# Side-chain substitutions in a nanobody against a winged helix-turn-helix protein

An arginine in a loop near the target's C-terminus stood out at this site: it met the starting nanobody through a salt bridge, a backbone hydrogen bond and packing all at once. The target was a winged helix-turn-helix domain-containing protein from the Rhizobium/Agrobacterium group. All structures and effects on binding described here were computed, not measured.

Target sequence: MTTKIERIRQHFLSGRSLTQLEAIGLYGAFRLAARVHELKASGMKIDTKMKEDPNGSPYAEYSLRSARVR

Starting nanobody (VHH): EVQLVESGGGLVQPGGSLRLSCAASGFGFNSRIIIGWVRRAPGKGEELVARLDLSDGSTSYADSVKGRFTISADISKNTAYLQMNSLRVEDTAVYYCAKLIKNGSGGTILYALWGQGTLVTVSS

Co-folded model of the target and the binder:
Amino acid sequence: MTTKIERIRQHFLSGRSLTQLEAIGLYGAFRLAARVHELKASGMKIDTKMKEDPNGSPYAEYSLRSARVR
Amino acid sequence: EVQLVESGGGLVQPGGSLRLSCAASGFGFNSRIIIGWVRRAPGKGEELVARLDLSDGSTSYADSVKGRFTISADISKNTAYLQMNSLRVEDTAVYYCAKLIKNGSGGTILYALWGQGTLVTVSS
């Protein structure tokens, strides 16, 4: 049986970004920031990009760290 | 459980060579995996110096190492390698093996896993 943190891990490993609203809708995960913290503690390199919704309210978008060559 | 373990680092003179190894455990090399070597020099960010796409054998190198470094893999040993020739002082860094993936659109390469690193020091 797959836990919410493991579903979130696999979400990132599929190459997709994730927001709190998406985590609720896809996985019923209401505390994405806490799960991201746990995944970082386990060694994942997850970056946070701060965005604004149409109302000007800030939210976080999480993704695996990019490996682009400079 | 799932890990990459680097080895083969050490002290070498400029112009010398080293071969780094990266042993994977907890997962197998397969055609969906891209293996990379990343280095981090003191005071600098991360640089992806080489990658090997196991699906088609294609390779890519950073301009800073092109012609001097060669990435390879032995699937039967679940091990990747970085052959480093003509080493320079600026190659001094901790070298990490990394499992890489493409994002859903395929335009970006992401770090999925990397190891603890092996130190390479190039000094006379």
């Amino acid at each position: 049986m797959t836990t919410k943190i493991e579903r979130i891990r696999q979400h990132f490993l599929s190459g997709r970004s994730l927001t709190q609203l998406e985590a609720i809708g896809l996985y019923g995960a209401f505390r994405l920031a806490a799960r991201v913290h746990e995944l970082k503690a386990s060694g994942m390199k997850i970056d946070t990009k701060m965005k604004e919704d149409p109302n000007g309210s800030p939210y976080a978008e999480y993704s695996l760290r990019s490996a682009r060559v400079r | 459980e799932v890990q990459l373990v680097e080895s083969g680092g050490g002290l070498v003179q400029p112009g010398g060579s080293l071969r780094l190894s990266c042993a994977a455990s907890g997962f197998g090399f397969n055609s969906r995996i891209i293996i990379g070597w990343v280095r981090r020099a003191p005071g600098k960010g991360e640089e992806l110096v080489a990658r090997l796409d196991l699906s088609d054998g294609s390779t890519s190198y950073a301009d800073s190492v092109k012609g001097r470094f060669t990435i390879s893999a032995d699937i039967s040993k679940n091990t990747a390698y970085l052959q480093m020739n003509s080493l320079r002082v600026e190659d001094t860094a901790v070298y990490y093996c990394a499992k890489l993936i493409k994002n859903g659109s395929g335009g970006t390469i992401l770090y999925a896993l990397w190891g603890q690193g092996t130190l390479v020091t190039v000094s006379s």

Numbering is sequential along each chain and follows no antibody scheme. The arginine, target R65, paired with binder E46 and lay near the like-charged binder R40, while the binder's CDR3 loop supplied most other contacts. Each mutant was made from, and compared with, the best design so far, called the incumbent.

## 1. L100→P

Binder L100, in CDR3, only grazed target A67. By the model's reckoning, the L100→P mutant was a weaker binder than the incumbent. It could not be placed reliably on the target; proline may have distorted the base of the loop.

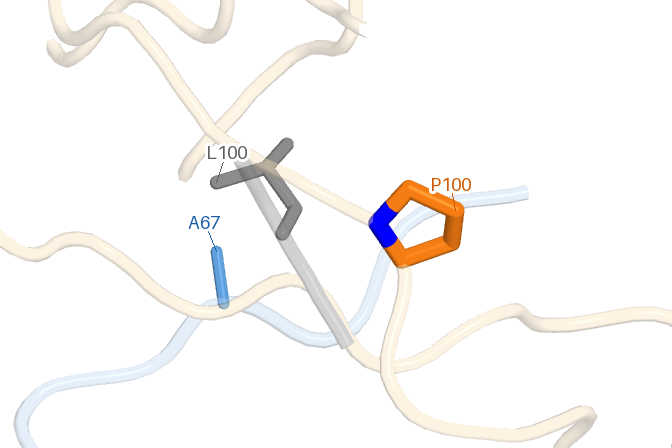
L100→P beside target A67, with the old side chain gray, the new one orange and the target blue. Throughout, dashed lines are the polar contacts of just the one model drawn; the text goes by what most predictions agree on, which may be fewer bonds.

## 2. L110→F

Phenylalanine replaced CDR3 residue L110, which rested against target G15, L64 and S66. The mutant was expected to bind less avidly than the incumbent. Its contacts were uncertain, but the rigid ring may have fitted this spot less well than leucine.

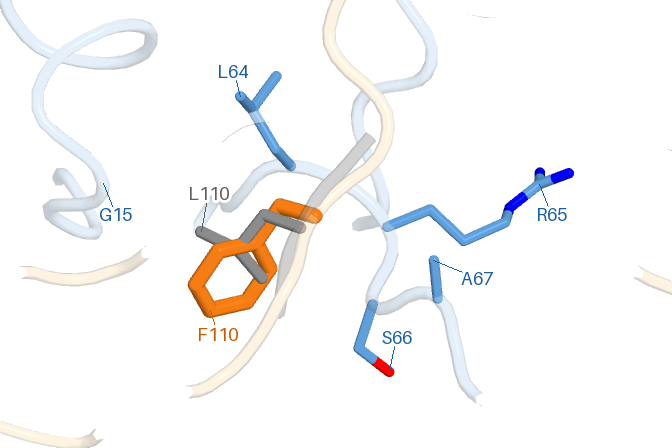
L110→F with target G15, L64 and S66.

## 3. N103→Y

Binder N103, a CDR3 residue lying against target G15, became tyrosine. Against the incumbent, N103→Y likely lost on binding. No dependable structure of the complex emerged, so crowding by the larger side chain was only a possible cause.

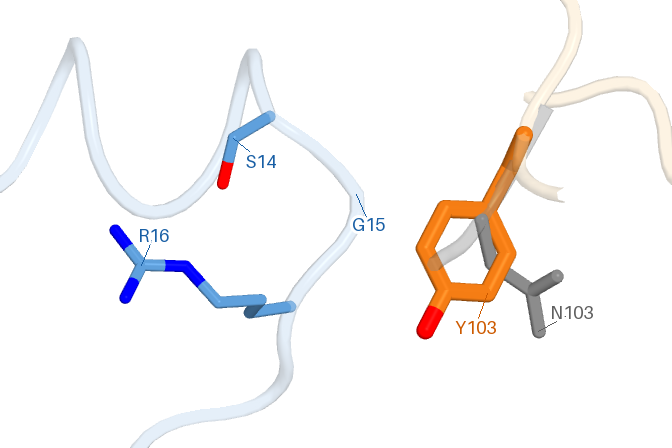
N103→Y with target S14, G15 and R16.

## 4. Y111→Q

Binder Y111, in CDR3, shared a backbone hydrogen bond with target R65 and lay along R65, S66 and A67. Under Y111→Q, predicted binding was far worse, and the binding geometry was uncertain. Glutamine offers the same backbone groups, which suggested that the aromatic ring mattered.

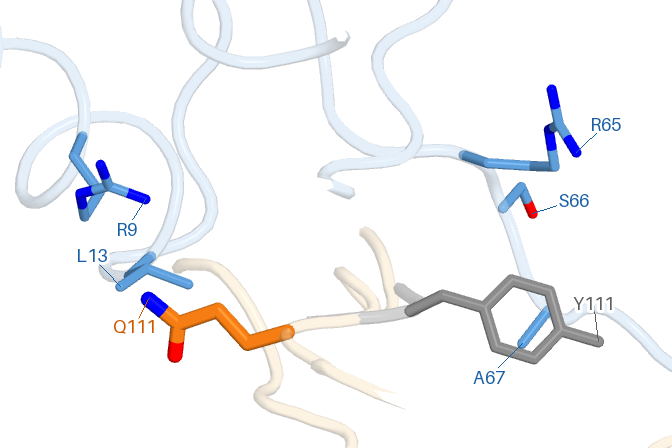
Y111→Q, overlaid on the incumbent's pose, with target R65, S66 and A67.

## 5. G104→Y

Binder G104, in CDR3, barely reached target S14 and G15. With G104→Y in place, modelled binding was stronger than for the incumbent, and the substitution was carried forward.

Y104 made a backbone-to-backbone hydrogen bond with target G15, and both packed against and hydrogen-bonded to target R16. Replacing a flexible glycine probably steadied the loop while giving the arginine a surface to lie on.

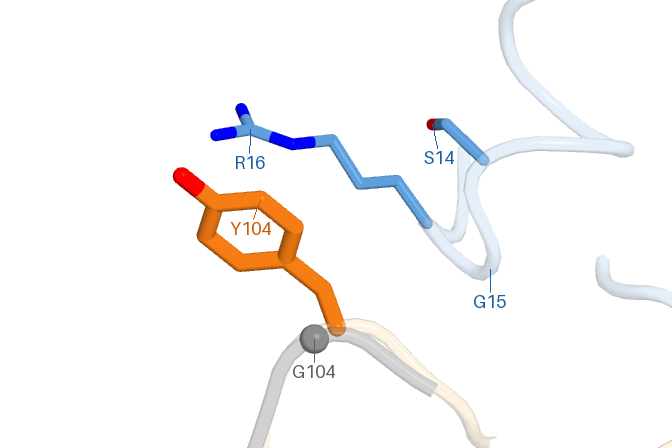
G104→Y with target S14, G15 and R16.

## 6. L110→F with Y104

Binder L110 still contacted target G15, L64 and S66 when phenylalanine was tried in the new incumbent. The model judged this mutant a far weaker binder and gave it no trustworthy placement. Y104 apparently did nothing to accommodate the ring.

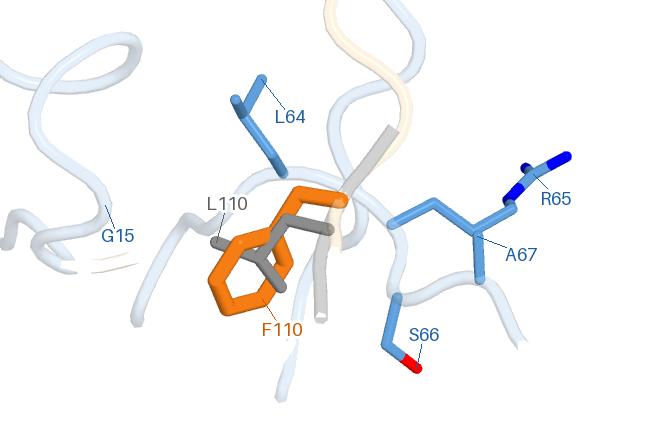
L110→F with target G15 and L64 through A67.

## 7. T108→N

Asparagine replaced CDR3 residue T108, which only brushed target S66. The mutant was predicted to bind far less avidly than the incumbent, and its position on the target was unclear. So light a contact did not explain the loss; threonine's branched side chain may have supported the loop's shape.

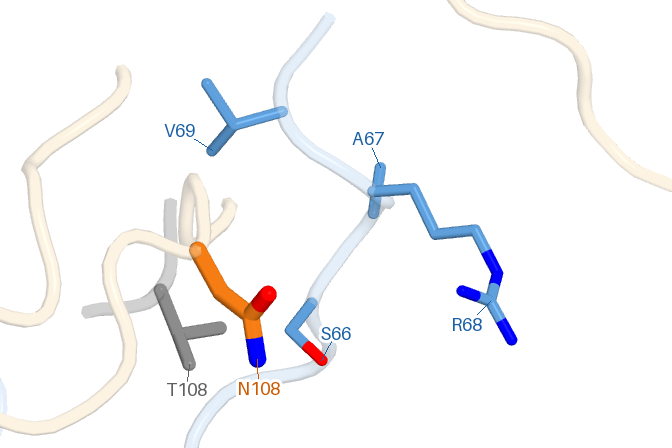
T108→N with target S66 through V69.

## 8. L110→D

Binder L110, seated among target G15, L64 and S66, became aspartate. Against the incumbent, L110→D likely lost heavily on binding. No reliable contacts could be read, but shielding a charge from water in place of a hydrocarbon group was probably costly.

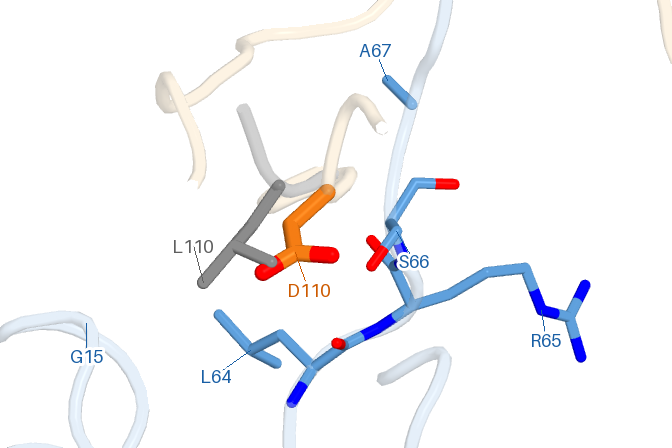
L110→D, overlaid on the incumbent's pose, with target G15, L64 and S66.

## 9. Y111→R

Arginine replaced binder Y111, which covered target R65 through A67. Under Y111→R, computed binding was far worse, with no well-defined complex. As with glutamine, losing the ring was a plausible cause, and a positive charge near target R65 may have added to it.

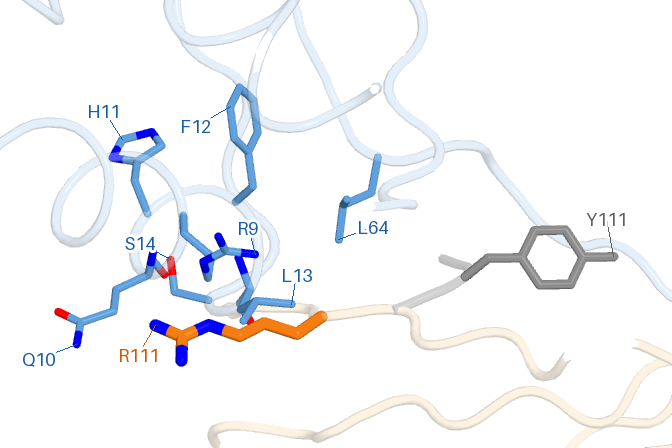
Y111→R, overlaid on the incumbent's pose, with target R9 through S14 and L64.

## 10. L110→R

Binder L110 presented a compact nonpolar side chain to target G15, L64 and S66. With L110→R in place, predicted binding was far weaker than for the incumbent. The model settled on no clear arrangement; arginine was presumably too long and too polar for this spot.

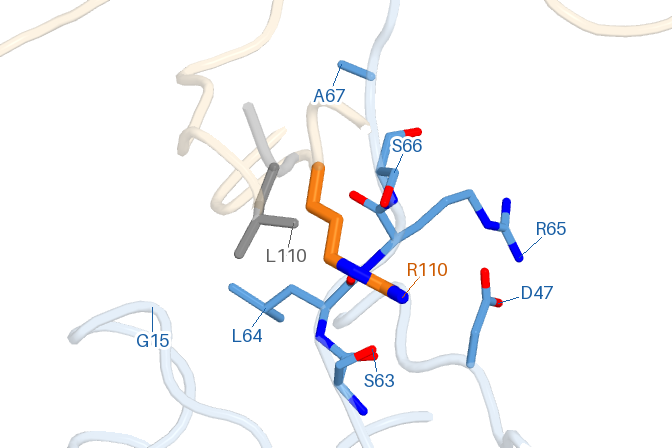
L110→R, overlaid on the incumbent's pose, with target G15, D47 and S63 through A67.

## 11. L110→Q

Glutamine, polar but uncharged, replaced binder L110 beside target G15, L64 and S66. By the model's reckoning, this mutant was a much weaker binder than the incumbent. Its contacts were unresolved, but the result suggested that charge alone did not account for the losses at this position.

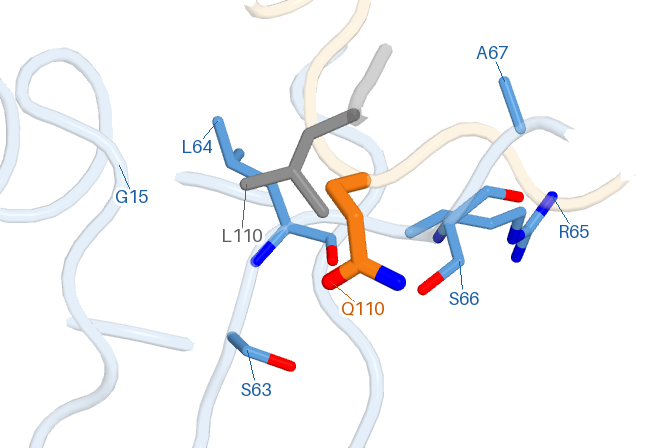
L110→Q, overlaid on the incumbent's pose, with target G15 and S63 through A67.

## 12. L110→I

Binder L110, in contact with target G15, L64 and S66, became its isomer isoleucine. The mutant was expected to bind far less avidly than the incumbent, and it lacked a credible placement. Isoleucine is similarly hydrophobic but branches closer to the backbone, so shape appeared to matter too.

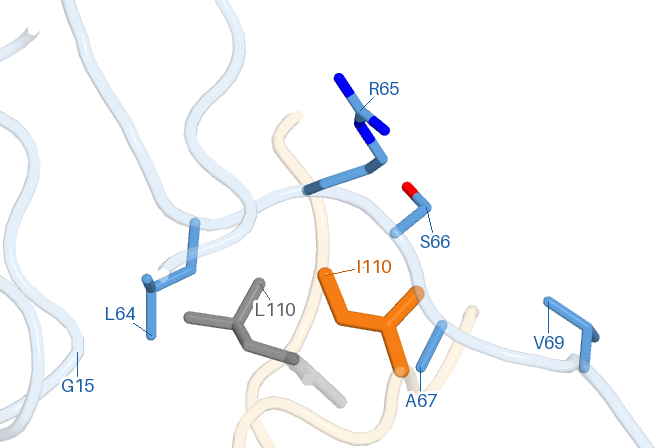
L110→I with target G15, L64 and S66.

## 13. Y104→R

Arginine replaced binder Y104, which hydrogen-bonded to target G15 and R16 and leaned on the latter. Against the incumbent, Y104→R likely tied on binding, and tyrosine stayed.

R104 kept the backbone bond to target G15 and the packing against R16, but traded the hydrogen bond to R16 for a close approach of like charges. The shared backbone bond and packing therefore seemed more important than the side chain's polar tip.

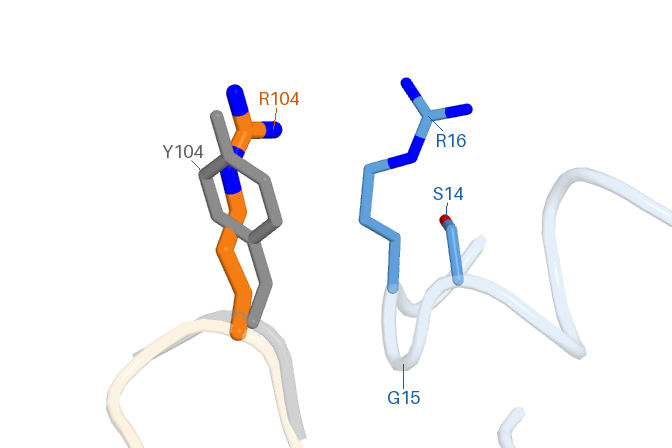
Y104→R with target S14, G15 and R16.

## 14. N103→S

In the incumbent, binder N103 now only skimmed target G15. Under N103→S, predicted binding was better, and this mutant became the incumbent.

S103 touched target G15 just as lightly, so contacts did not explain the gain. Since tyrosine had fared worse here, a small side chain may simply have suited the loop.

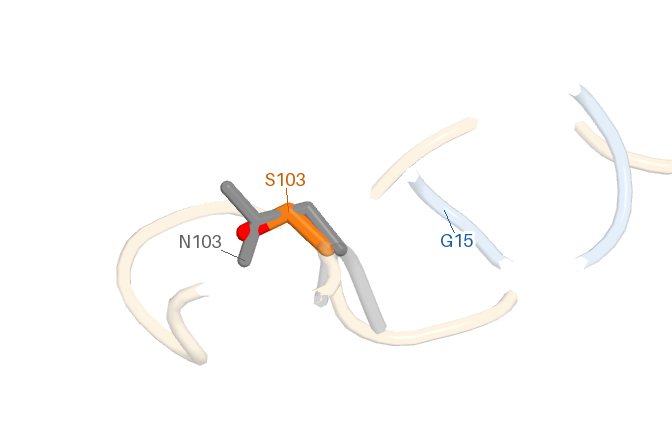
N103→S beside target G15.

## 15. L110→F with S103 and Y104

Binder L110 again sat against target G15, L64 and S66. With L110→F in place, modelled binding was weaker than for the incumbent.

F110 touched the same target residues. Elsewhere, binder I101 gained packing against target L64, while binder Y104 lost its hydrogen bond to target R16. The ring could apparently fit, but perhaps only by shifting the loop unfavorably.

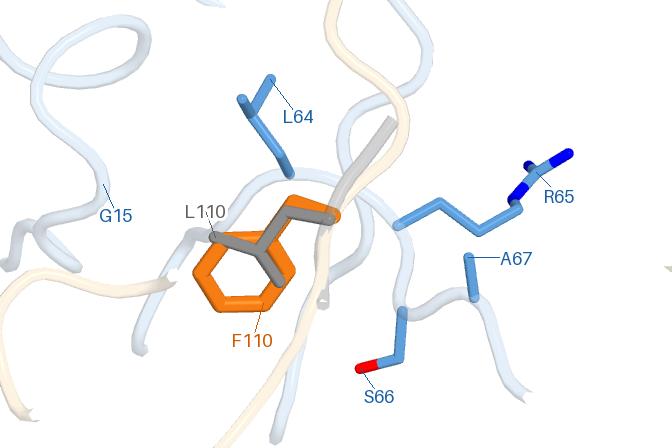
L110→F among target G15, L64 and S66.

## 16. R51→Y

Tyrosine replaced CDR2 residue R51, which made only glancing contact with target V69. The model rated this mutant a stronger binder than the incumbent, and the substitution was kept.

Y51 packed against target V69. An aromatic face probably made a better partner for the nonpolar valine than a flexible, charged arginine had.

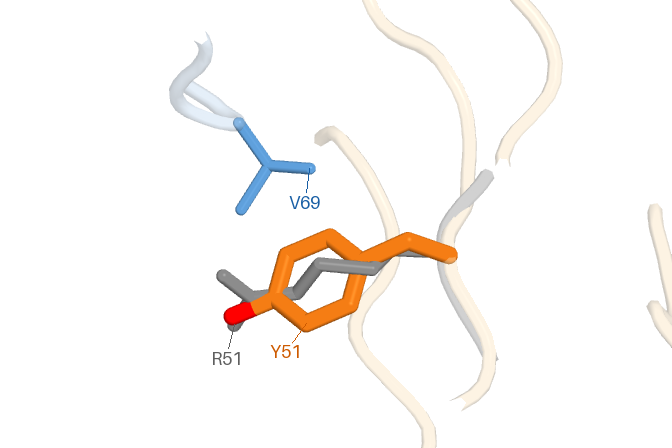
R51→Y beside target V69.

## 17. A112→I

Binder A112, a CDR3 residue at the edge of contact with target L13 and L64, became isoleucine. The mutant was predicted to bind far less avidly than the incumbent.

I112 only grazed target L13, K45 and L64, which left the large loss unexplained. Its extra bulk may have disturbed the neighboring binder residues L110 and Y111.

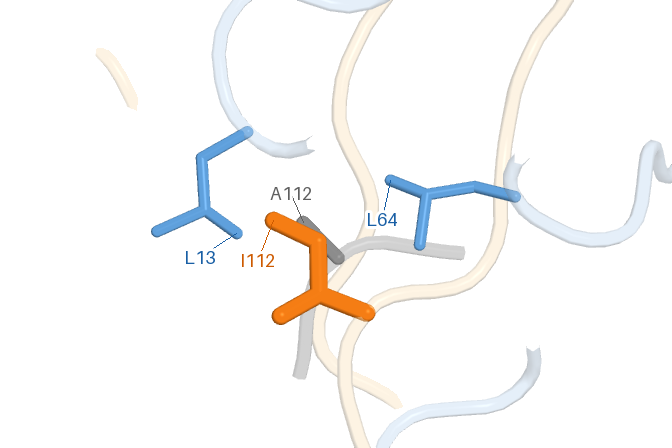
A112→I with target L13 and L64.

## The best design

The best design carried R51→Y, N103→S and G104→Y. It was predicted to bind far better than the starting nanobody, and its interface was modelled with confidence.

Final sequence: EVQLVESGGGLVQPGGSLRLSCAASGFGFNSRIIIGWVRRAPGKGEELVAYLDLSDGSTSYADSVKGRFTISADISKNTAYLQMNSLRVEDTAVYYCAKLIKSYSGGTILYALWGQGTLVTVSS

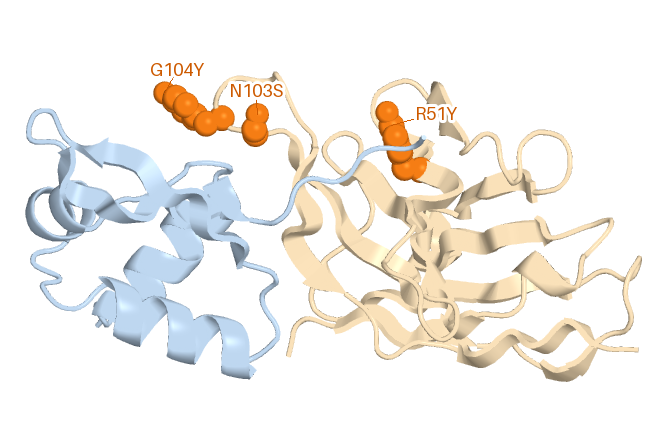
The whole final complex, with the target pale blue, the binder pale orange and the substituted side chains Y51, S103 and Y104 as orange spheres.

## What this target wants from a binder

The predictions favored a CDR3 that paired with the target's loop backbone: binder Y104 with target G15, binder I109 with target A67, and binder Y111 with target R65. Leucine at binder position 110 and tyrosine at 111 outranked every replacement tried. Position 104 did best with a side chain able to lie against target R16, whether tyrosine or arginine, and position 103 with a small serine.

Around this core, the predictions favored tyrosine at binder position 51, which joined binder L48 and S60 against target V69. The final model also had binder E46 salt-bridged to target R65, binder D63 backbone-bonded to target R70, binder I101 against target L13 and binder W114 against target K45. Of these surrounding positions, only 51 was varied.

The predictions argued against charged, polar, aromatic or differently branched residues at binder position 110, against removing the ring at 111, and against added bulk at 103 or 112. They also disfavored proline at 100 and asparagine at 108, so a residue that scarcely touched the target was not necessarily free to change.